# Fitting a minibinder to adenylate kinase

The surface we worked on had a helical side, where leucine and methionine lay among charged residues, and a stretch of loops rich in arginine and aspartate. It belonged to adenylate kinase from the Microgenomates group, and an 87-residue helical minibinder covered it. All structures and binding effects here were computed, never measured.

The target: MNIILIGPPGSGKGTQAQKILADFPLNYFSAGDILRDLAKEDSALGKRVAWVMSQGELVSDDLMAQIIEDFLAKNKGSLIFDGYPRGLDQAVFLEKSLKNRGGIDLVINLQVPEEVLIKRLSSRVICRDCGAVYNLITNPPQKAGICDSCGGALYQRDDEKPEAVKKRLAVFNQQTKPVIDFFKKRDCFFNIDGRQSIEKIYQIIKKKLIDMGLKPIGA

The starting binder: MTKEELREALKELMEAAEKRGDEDFKSDIEQFMARMSKIIDIEDEKEFEKLFDKYYYLYEDNEKLMSFFLGFRIKVLEYLKERRKEQ

Predicted starting complex, target first:
């Protein structure tokens, strides 16, 4: 079974991915994890990734295609993609690459209104010394501006201030709209109202995966 | 390699990355570098990796910053491994 997870910043996409991976035997593709791990690998592909990153460059679509092919060769079971595809060309490439593996079975799209995303992202603060994460609304520190774990100063990411979040969402929407439109024309597209709680969204996803015949770990 | 040479290598990486982005991306890199001034003082490779990963995954929805952060990590790890060999 081959699954794509789509959602904007602040949608809870990463949390859903972790819950899915805890309950189902899926091979996880995360562009961030794969790039980090490949950059350490003593292989021709790993050395190319490390060199590109050491030059301050972005991974090209051609290099990402090689990374996808390498991932598919190493992982023969069911798949979940997180953070890829991020554009129409990548969506087309992934569909072609999975044709001989049963195609794309499910595209999960987390829909969240912009104002909800702005509120979620702009309430997050991070310890600059130890990286601990707080939310000023849902999980505040005991003392304002001070990390509970190490006493360090808390800060908000500059790209999580309301104006910056709007810019990030505009970029996400511009890149992702063609991907969504591409998959909406397929029978595999599944919209979820992302305003719901993390637990409710996960139960909807879990039910969908079980109904499609994916067996939970230990079942 | 000295700590000063590491700082110069990281500055060169920052300048190369900034050429590929707009003013918002340049500001994000500069603010990351200011916040991470303490992380480059970490001499233990495992401690560095642990703290780096917390920041890296906090920015996982920003492809340009993630790419820059991986370049940053490579430069610091090269420095730390070379320092370990000299001990």
């Amino acid at each position: 079974m081959n699954i794509i997870l789509i959602g904007p910043p602040g949608s809870g996409k990463g949390t859903q991915a972790q819950k899915i991976l805890a309950d189902f035997p899926l091979n996880y593709f995360s562009a961030g994890d794969i790039l980090r791990d490949l950059a350490k690998e003593d292989s021709a592909l790993g050395k190319r990734v490390a060199w590109v990153m050491s030059q301050g460059e972005l991974v090209s679509d051609d290099l990402m295609a090689q990374i996808i092919e390498d991932f598919l060769a190493k992982n023969k079971g069911s798949l979940i993609f997180d953070g890829y595809p991020r554009g129409l060309d990548q969506a087309v490439f992934l569909e072609k690459s999975l044709k001989n593996r049963g195609g794309i079975d499910l595209v999960i799209n987390l829909q969240v209104p912009e104002e909800v995303l702005i509120k979620r992202l702009s309430s997050r603060v991070i310890c600059r010394d130890c990286g601990a994460v707080y939310n000023l609304i849902t999980n505040p520190p005991q003392k304002a501006g001070i990390c509970d774990s190490c006493g360090g100063a808390l800060y908000q990411r500059d790209d999580e201030k309301p104006e910056a979040v709007k810019k990030r969402l505009a970029v996400f929407n511009q890149q992702t709209k063609p991907v969504i439109d591409f998959f909406k024309k397929r029978d595999c597209f599944f919209n979820i109202d992302g305003r719901q709680s993390i637990e409710k969204i996960y139960q909807i996803i879990k039910k969908k995966l079980i109904d499609m015949g994916l067996k939970p770990i230990g079942a | 390699m000295t700590k000063e040479e590491l700082r110069e290598a990281l500055k060169e990486l920052m300048e190369a990355a900034e050429k590929r982005g707009d003013e918002d991306f340049k500001s994000d890199i500069e603010q990351f570098m200011a916040r991470m001034s303490k992380i480059i003082d970490i001499e233990d490779e495992k401690e560095f990796e642990k703290l780096f990963d917390k920041y890296y995954y906090l920015y996982e929805d920003n492809e340009k910053l993630m790419s820059f952060f991986l370049g940053f990590r490579i430069k610091v790890l090269e420095y730390l491994k070379e320092r370990r060999k000299e001990q």

Each step edited the binder and was compared with the running best, initially this starting design.

## Y55F

We began with Y55F, and predicted binding was far weaker. Binder Y55, on helix 3, had hydrogen-bonded to the backbone of target R128. Phenylalanine kept the ring without the hydroxyl, and no reliable pose emerged, suggesting that this bond helped anchor the binder.

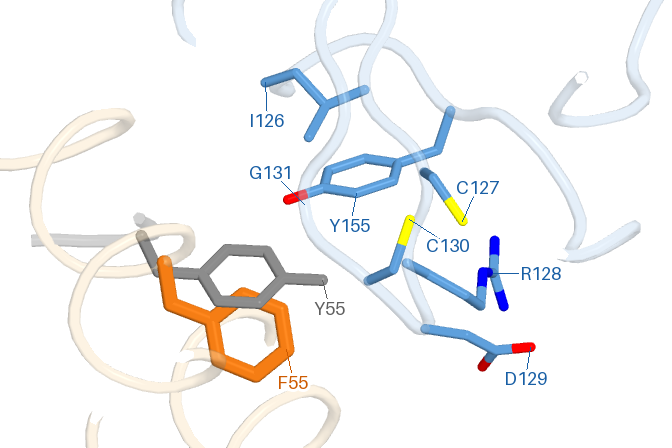
Y55F near target R128, overlaid on the earlier pose, with the old side chain gray, the new orange and target residues blue. In every panel, a dashed line is a polar contact in that particular model; only those that persist from model to model count as bonds in the text.

## L13A

When L13A was applied, modelled binding weakened sharply, leaving no convincing pose. Binder L13, on helix 1, had only grazed target M53 through G56, which hardly explained the loss. Perhaps the leucine supported the binder's own fold.

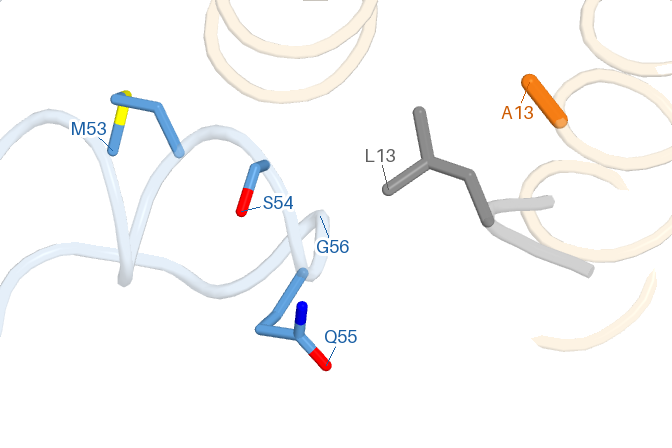
L13A beside target M53, S54, Q55 and G56.

## S67T

As for S67T, the binder was predicted to bind better, and it became the running best. On helix 4, serine had touched target M53 and hydrogen-bonded to the E57 backbone. Threonine gave up that bond but packed against both M53 and L58, its extra methyl plausibly suiting those greasy neighbours. Elsewhere, binder S27, E45 and Y59 gained polar contacts with target D158, K40 and Y155, respectively.

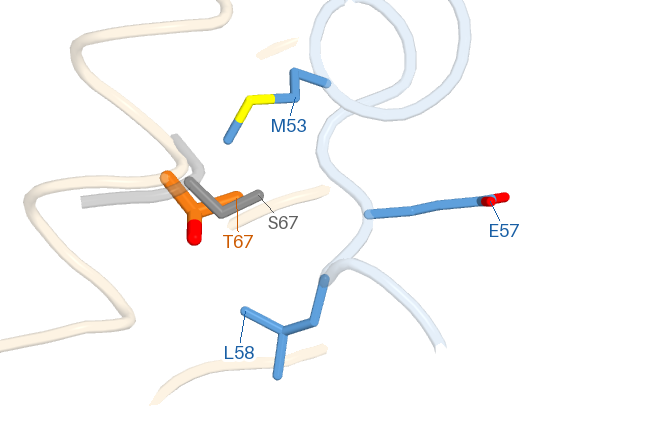
S67T with target M53, E57 and L58.

## Q31V

Next came Q31V, whose computed binding was on par with the running best, so we left it behind. On helix 2, glutamine had brushed target R128 and Y155, and valine brushed only Y155. There was apparently little to lose.

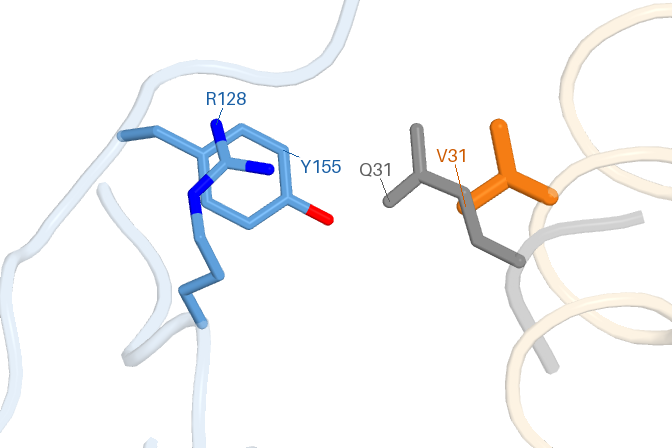
Q31V near target R128 and Y155.

## E45D+Y59F

With E45D+Y59F, predicted binding fell steeply, and no dependable pose remained. On helix 3, binder E45 had formed a salt bridge with target K40, while Y59 had hydrogen-bonded to target Y155 and leaned on R157. The shorter acid, the missing hydroxyl or both could have been responsible.

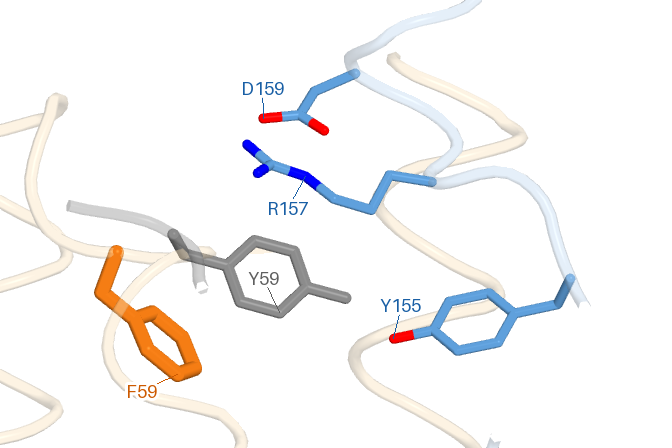
Y59F, overlaid on the earlier pose, with target Y155, R157 and D159.

## D24T+E49K

As for D24T+E49K, the binder fared far worse in the prediction and found no settled pose. Binder D24, on helix 2, had paired with target K167, and E49, on helix 3, with R36 and K40. Both acids disappeared, and the new lysine may have repelled its basic neighbours, though neither edit was tested alone.

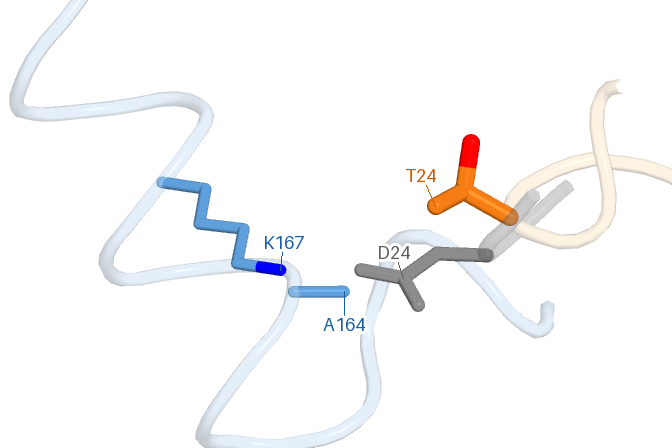
D24T near target A164 and K167.

## L70T

The L70T variant was predicted to bind far more weakly, without a credible pose. Binder L70, on helix 4, had nestled against target L35, R36 and M53. Threonine was smaller and polar, and its hydroxyl probably suited this largely oily patch poorly.

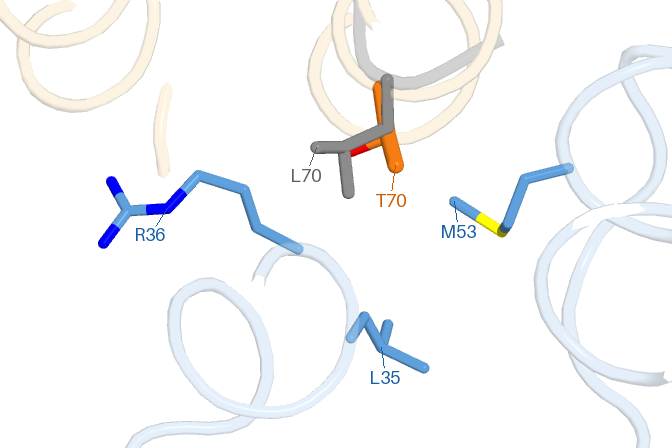
L70T against target L35, R36 and M53.

## D24Y+K64Y

When D24Y+K64Y was applied, modelled binding strengthened, giving a new running best. Binder position 24 traded its salt bridge with target K167 for packing on E163 and A164. On helix 4, K64 had lacked a steady partner, whereas Y64 rested on target L58. Binder R35 also gained a salt bridge with target D129. Either ring might have helped by covering exposed surface, and the old bridge was evidently dispensable here.

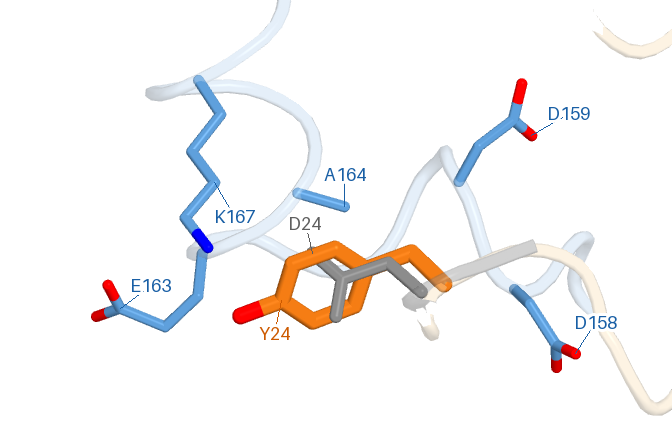
D24Y with target E163, A164 and K167.

## R35Q

As for R35Q, predicted binding stayed about the same, and we kept arginine. Binder R35, on helix 2, had hydrogen-bonded to the target R128 backbone and paired with D129. Glutamine held no lasting contact, so those interactions apparently added little, or shifts elsewhere compensated.

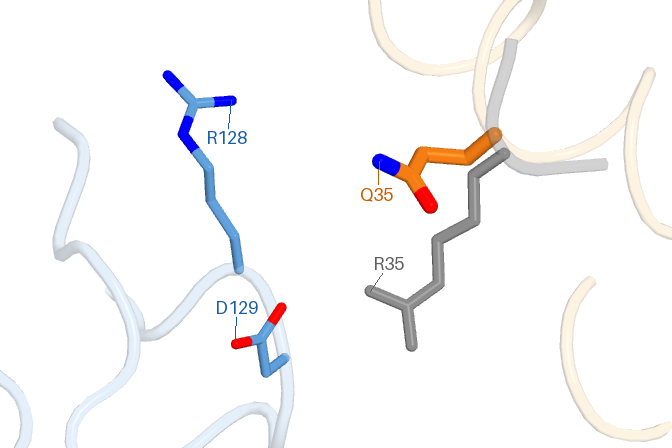
R35Q near target R128 and D129.

## F25R+D53Y

For F25R+D53Y, computed binding was far weaker, with no trustworthy pose. Binder F25, on helix 2, had only skimmed target D158, while D53, on helix 3, had formed a salt bridge with target R36. Losing that bridge could have hurt, as could putting a charge where phenylalanine may have supported the fold.

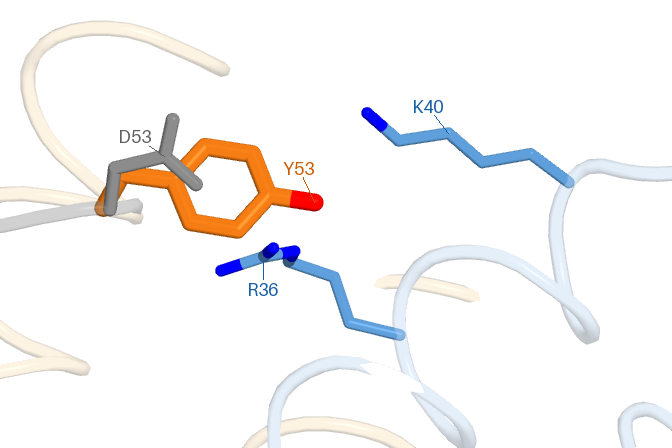
D53Y near target R36 and K40.

## R35I+Y56E

When R35I+Y56E was applied, predicted binding dropped heavily and the pose became uncertain. Isoleucine could not reproduce binder R35's polar contacts with target R128 and D129. On helix 3, Y56 had packed against target G32 and R36 and hydrogen-bonded to the G32 backbone. Since R35Q had been tolerated, losing this ring seemed the likelier cause, though isoleucine might also have hurt.

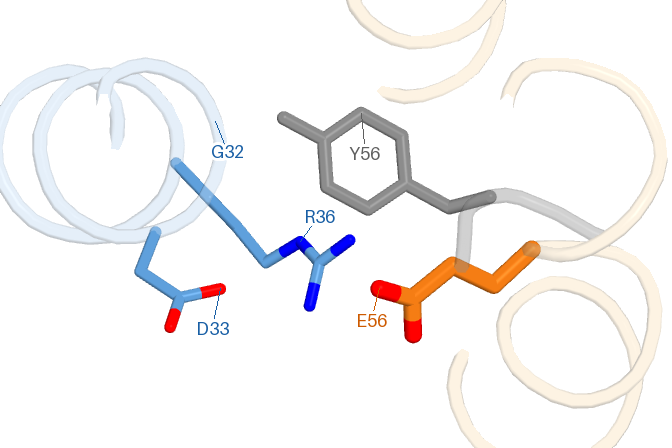
Y56E with target G32, D33 and R36.

## L70I+I74V

As for L70I+I74V, the binder was expected to bind better, and both helix 4 edits were carried forward. I70 kept leucine's contacts with target L35, R36 and M53. At binder position 74, isoleucine had touched target A39, A50 and M53, whereas valine touched A50 and S54. Binder F52 also settled against target R36, while Y57 lost its hydrogen bond to D33. The reshaped hydrophobic face may have seated better, but neither edit could be credited alone.

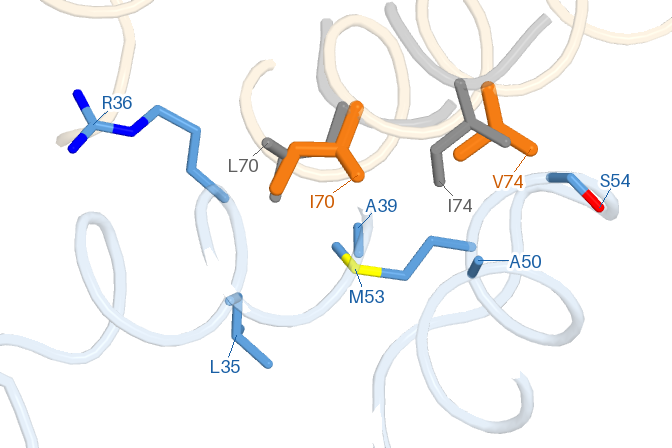
L70I+I74V against target L35, R36, A39, A50, M53 and S54.

## R73M

The R73M variant had weaker predicted binding than the running best. Binder R73, on helix 4, had hydrogen-bonded to the target R36 backbone and packed against K40 despite their like charges. Methionine touched both but lost the bond, and binder F52 slipped off R36. The hydrogen bond seemed to outweigh any repulsion.

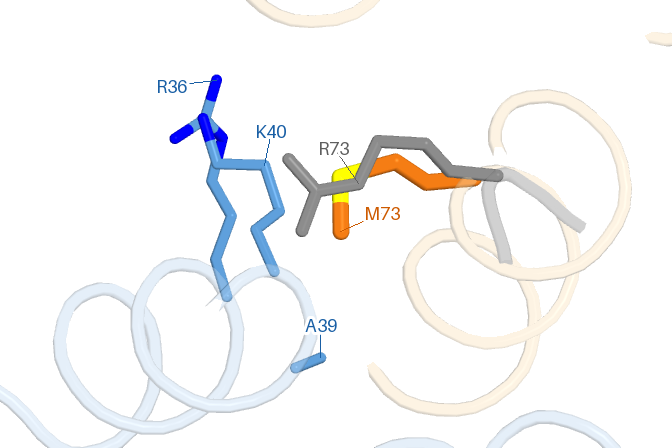
R73M with target R36, A39 and K40.

## I70V

When I70V was applied, modelled binding held roughly steady, and isoleucine stayed. Valine still touched target M53 but no longer packed on L35 or R36. Because valine resembles threonine in size and shape, the earlier L70T loss probably reflected polarity, although the surrounding design had since changed.

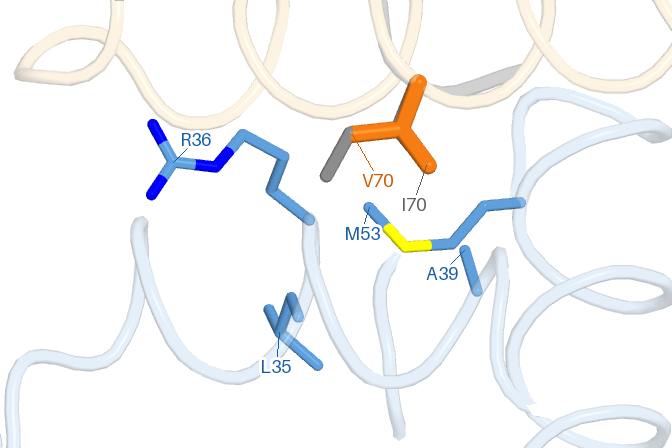
I70V near target L35, R36, A39 and M53.

## Y59E

As for Y59E, the binder was predicted to bind far worse. Binder Y59 had hydrogen-bonded to target Y155 and packed against it and R157, whereas glutamate merely grazed target P9. Binder S27 and D28 also lost their hydrogen bonds to target D158. The tyrosine seemed to brace the binder against this loop in a way an acid could not.

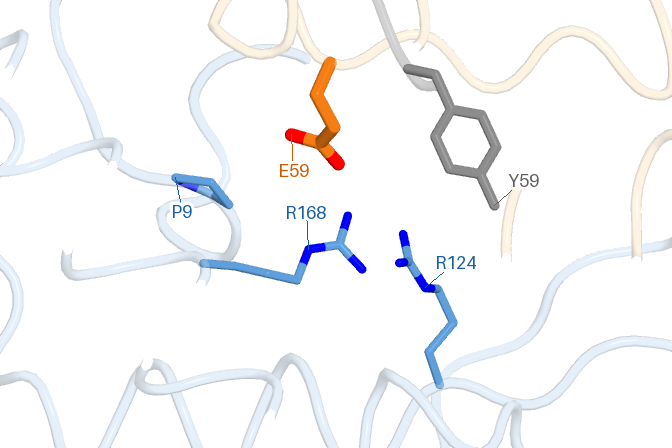
Y59E with target P9, R124 and R168, the old binder overlaid on the new pose.

## S27R+E49H

With S27R+E49H, computed binding was far weaker, and no clear pose survived. Binder S27, on helix 2, had made a backbone hydrogen bond with target D158, and E49 a salt bridge with target K40. Arginine may have crowded the loop, and mostly neutral histidine would poorly replace an acid, but the effects could not be separated.

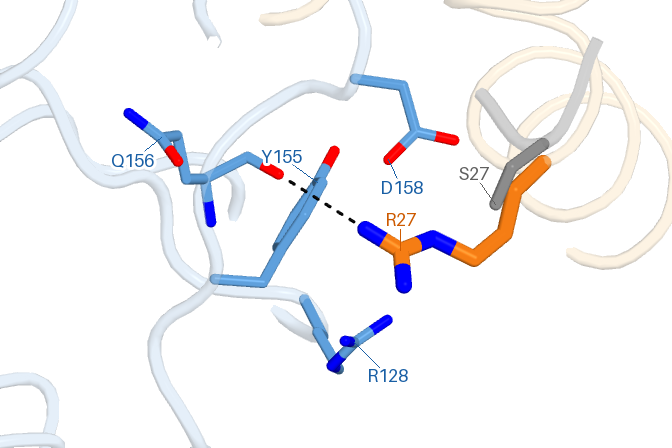
S27R near target R128, Y155, Q156 and D158.

## The resulting design

The overall best carried D24Y+K64Y+S67T+L70I+I74V. It was predicted to bind far better than the start, with a confidently modelled interface.

Its sequence: MTKEELREALKELMEAAEKRGDEYFKSDIEQFMARMSKIIDIEDEKEFEKLFDKYYYLYEDNEYLMTFFIGFRVKVLEYLKERRKEQ

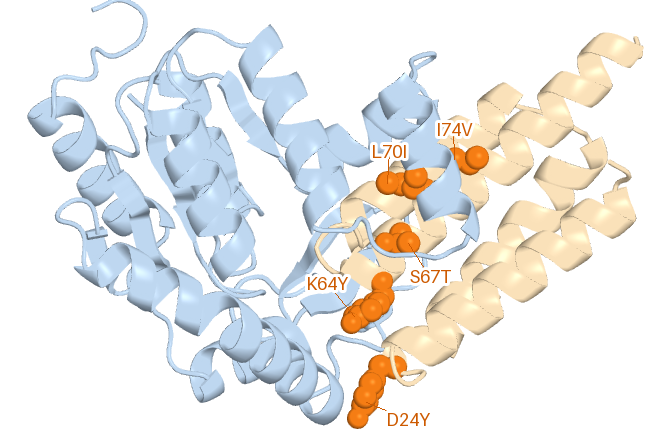
The whole final complex, with the target pale blue, the binder pale orange and side chains changed from the start as orange spheres.

## What this target wants

On the helical side, the predictions favored nonpolar packing from binder helix 4 around target L35, A50, M53 and L58. That meant threonine at 67 and a hydrophobic residue at 70, with I70 and V74 favored as a pair. Tyrosines at 24 and 64 were likewise supported only together. Arginine at 73, bonding to the target R36 backbone, did better than methionine.

Toward the loops, the predictions favored binder tyrosines at 55 and 59, hydrogen-bonding to the target R128 backbone and Y155. Paired edits suggested, less firmly, keeping binder Y56 against target G32, a small residue at 27, and acids at 45, 49 and 53 near target R36 and K40.

Binder positions 31 and 35 tolerated valine and glutamine, respectively. The changes to avoid, by these predictions, were threonine's polarity at 70, removing the hydroxyl at 55, an acid at 59, and shrinking L13, however little it touched the target.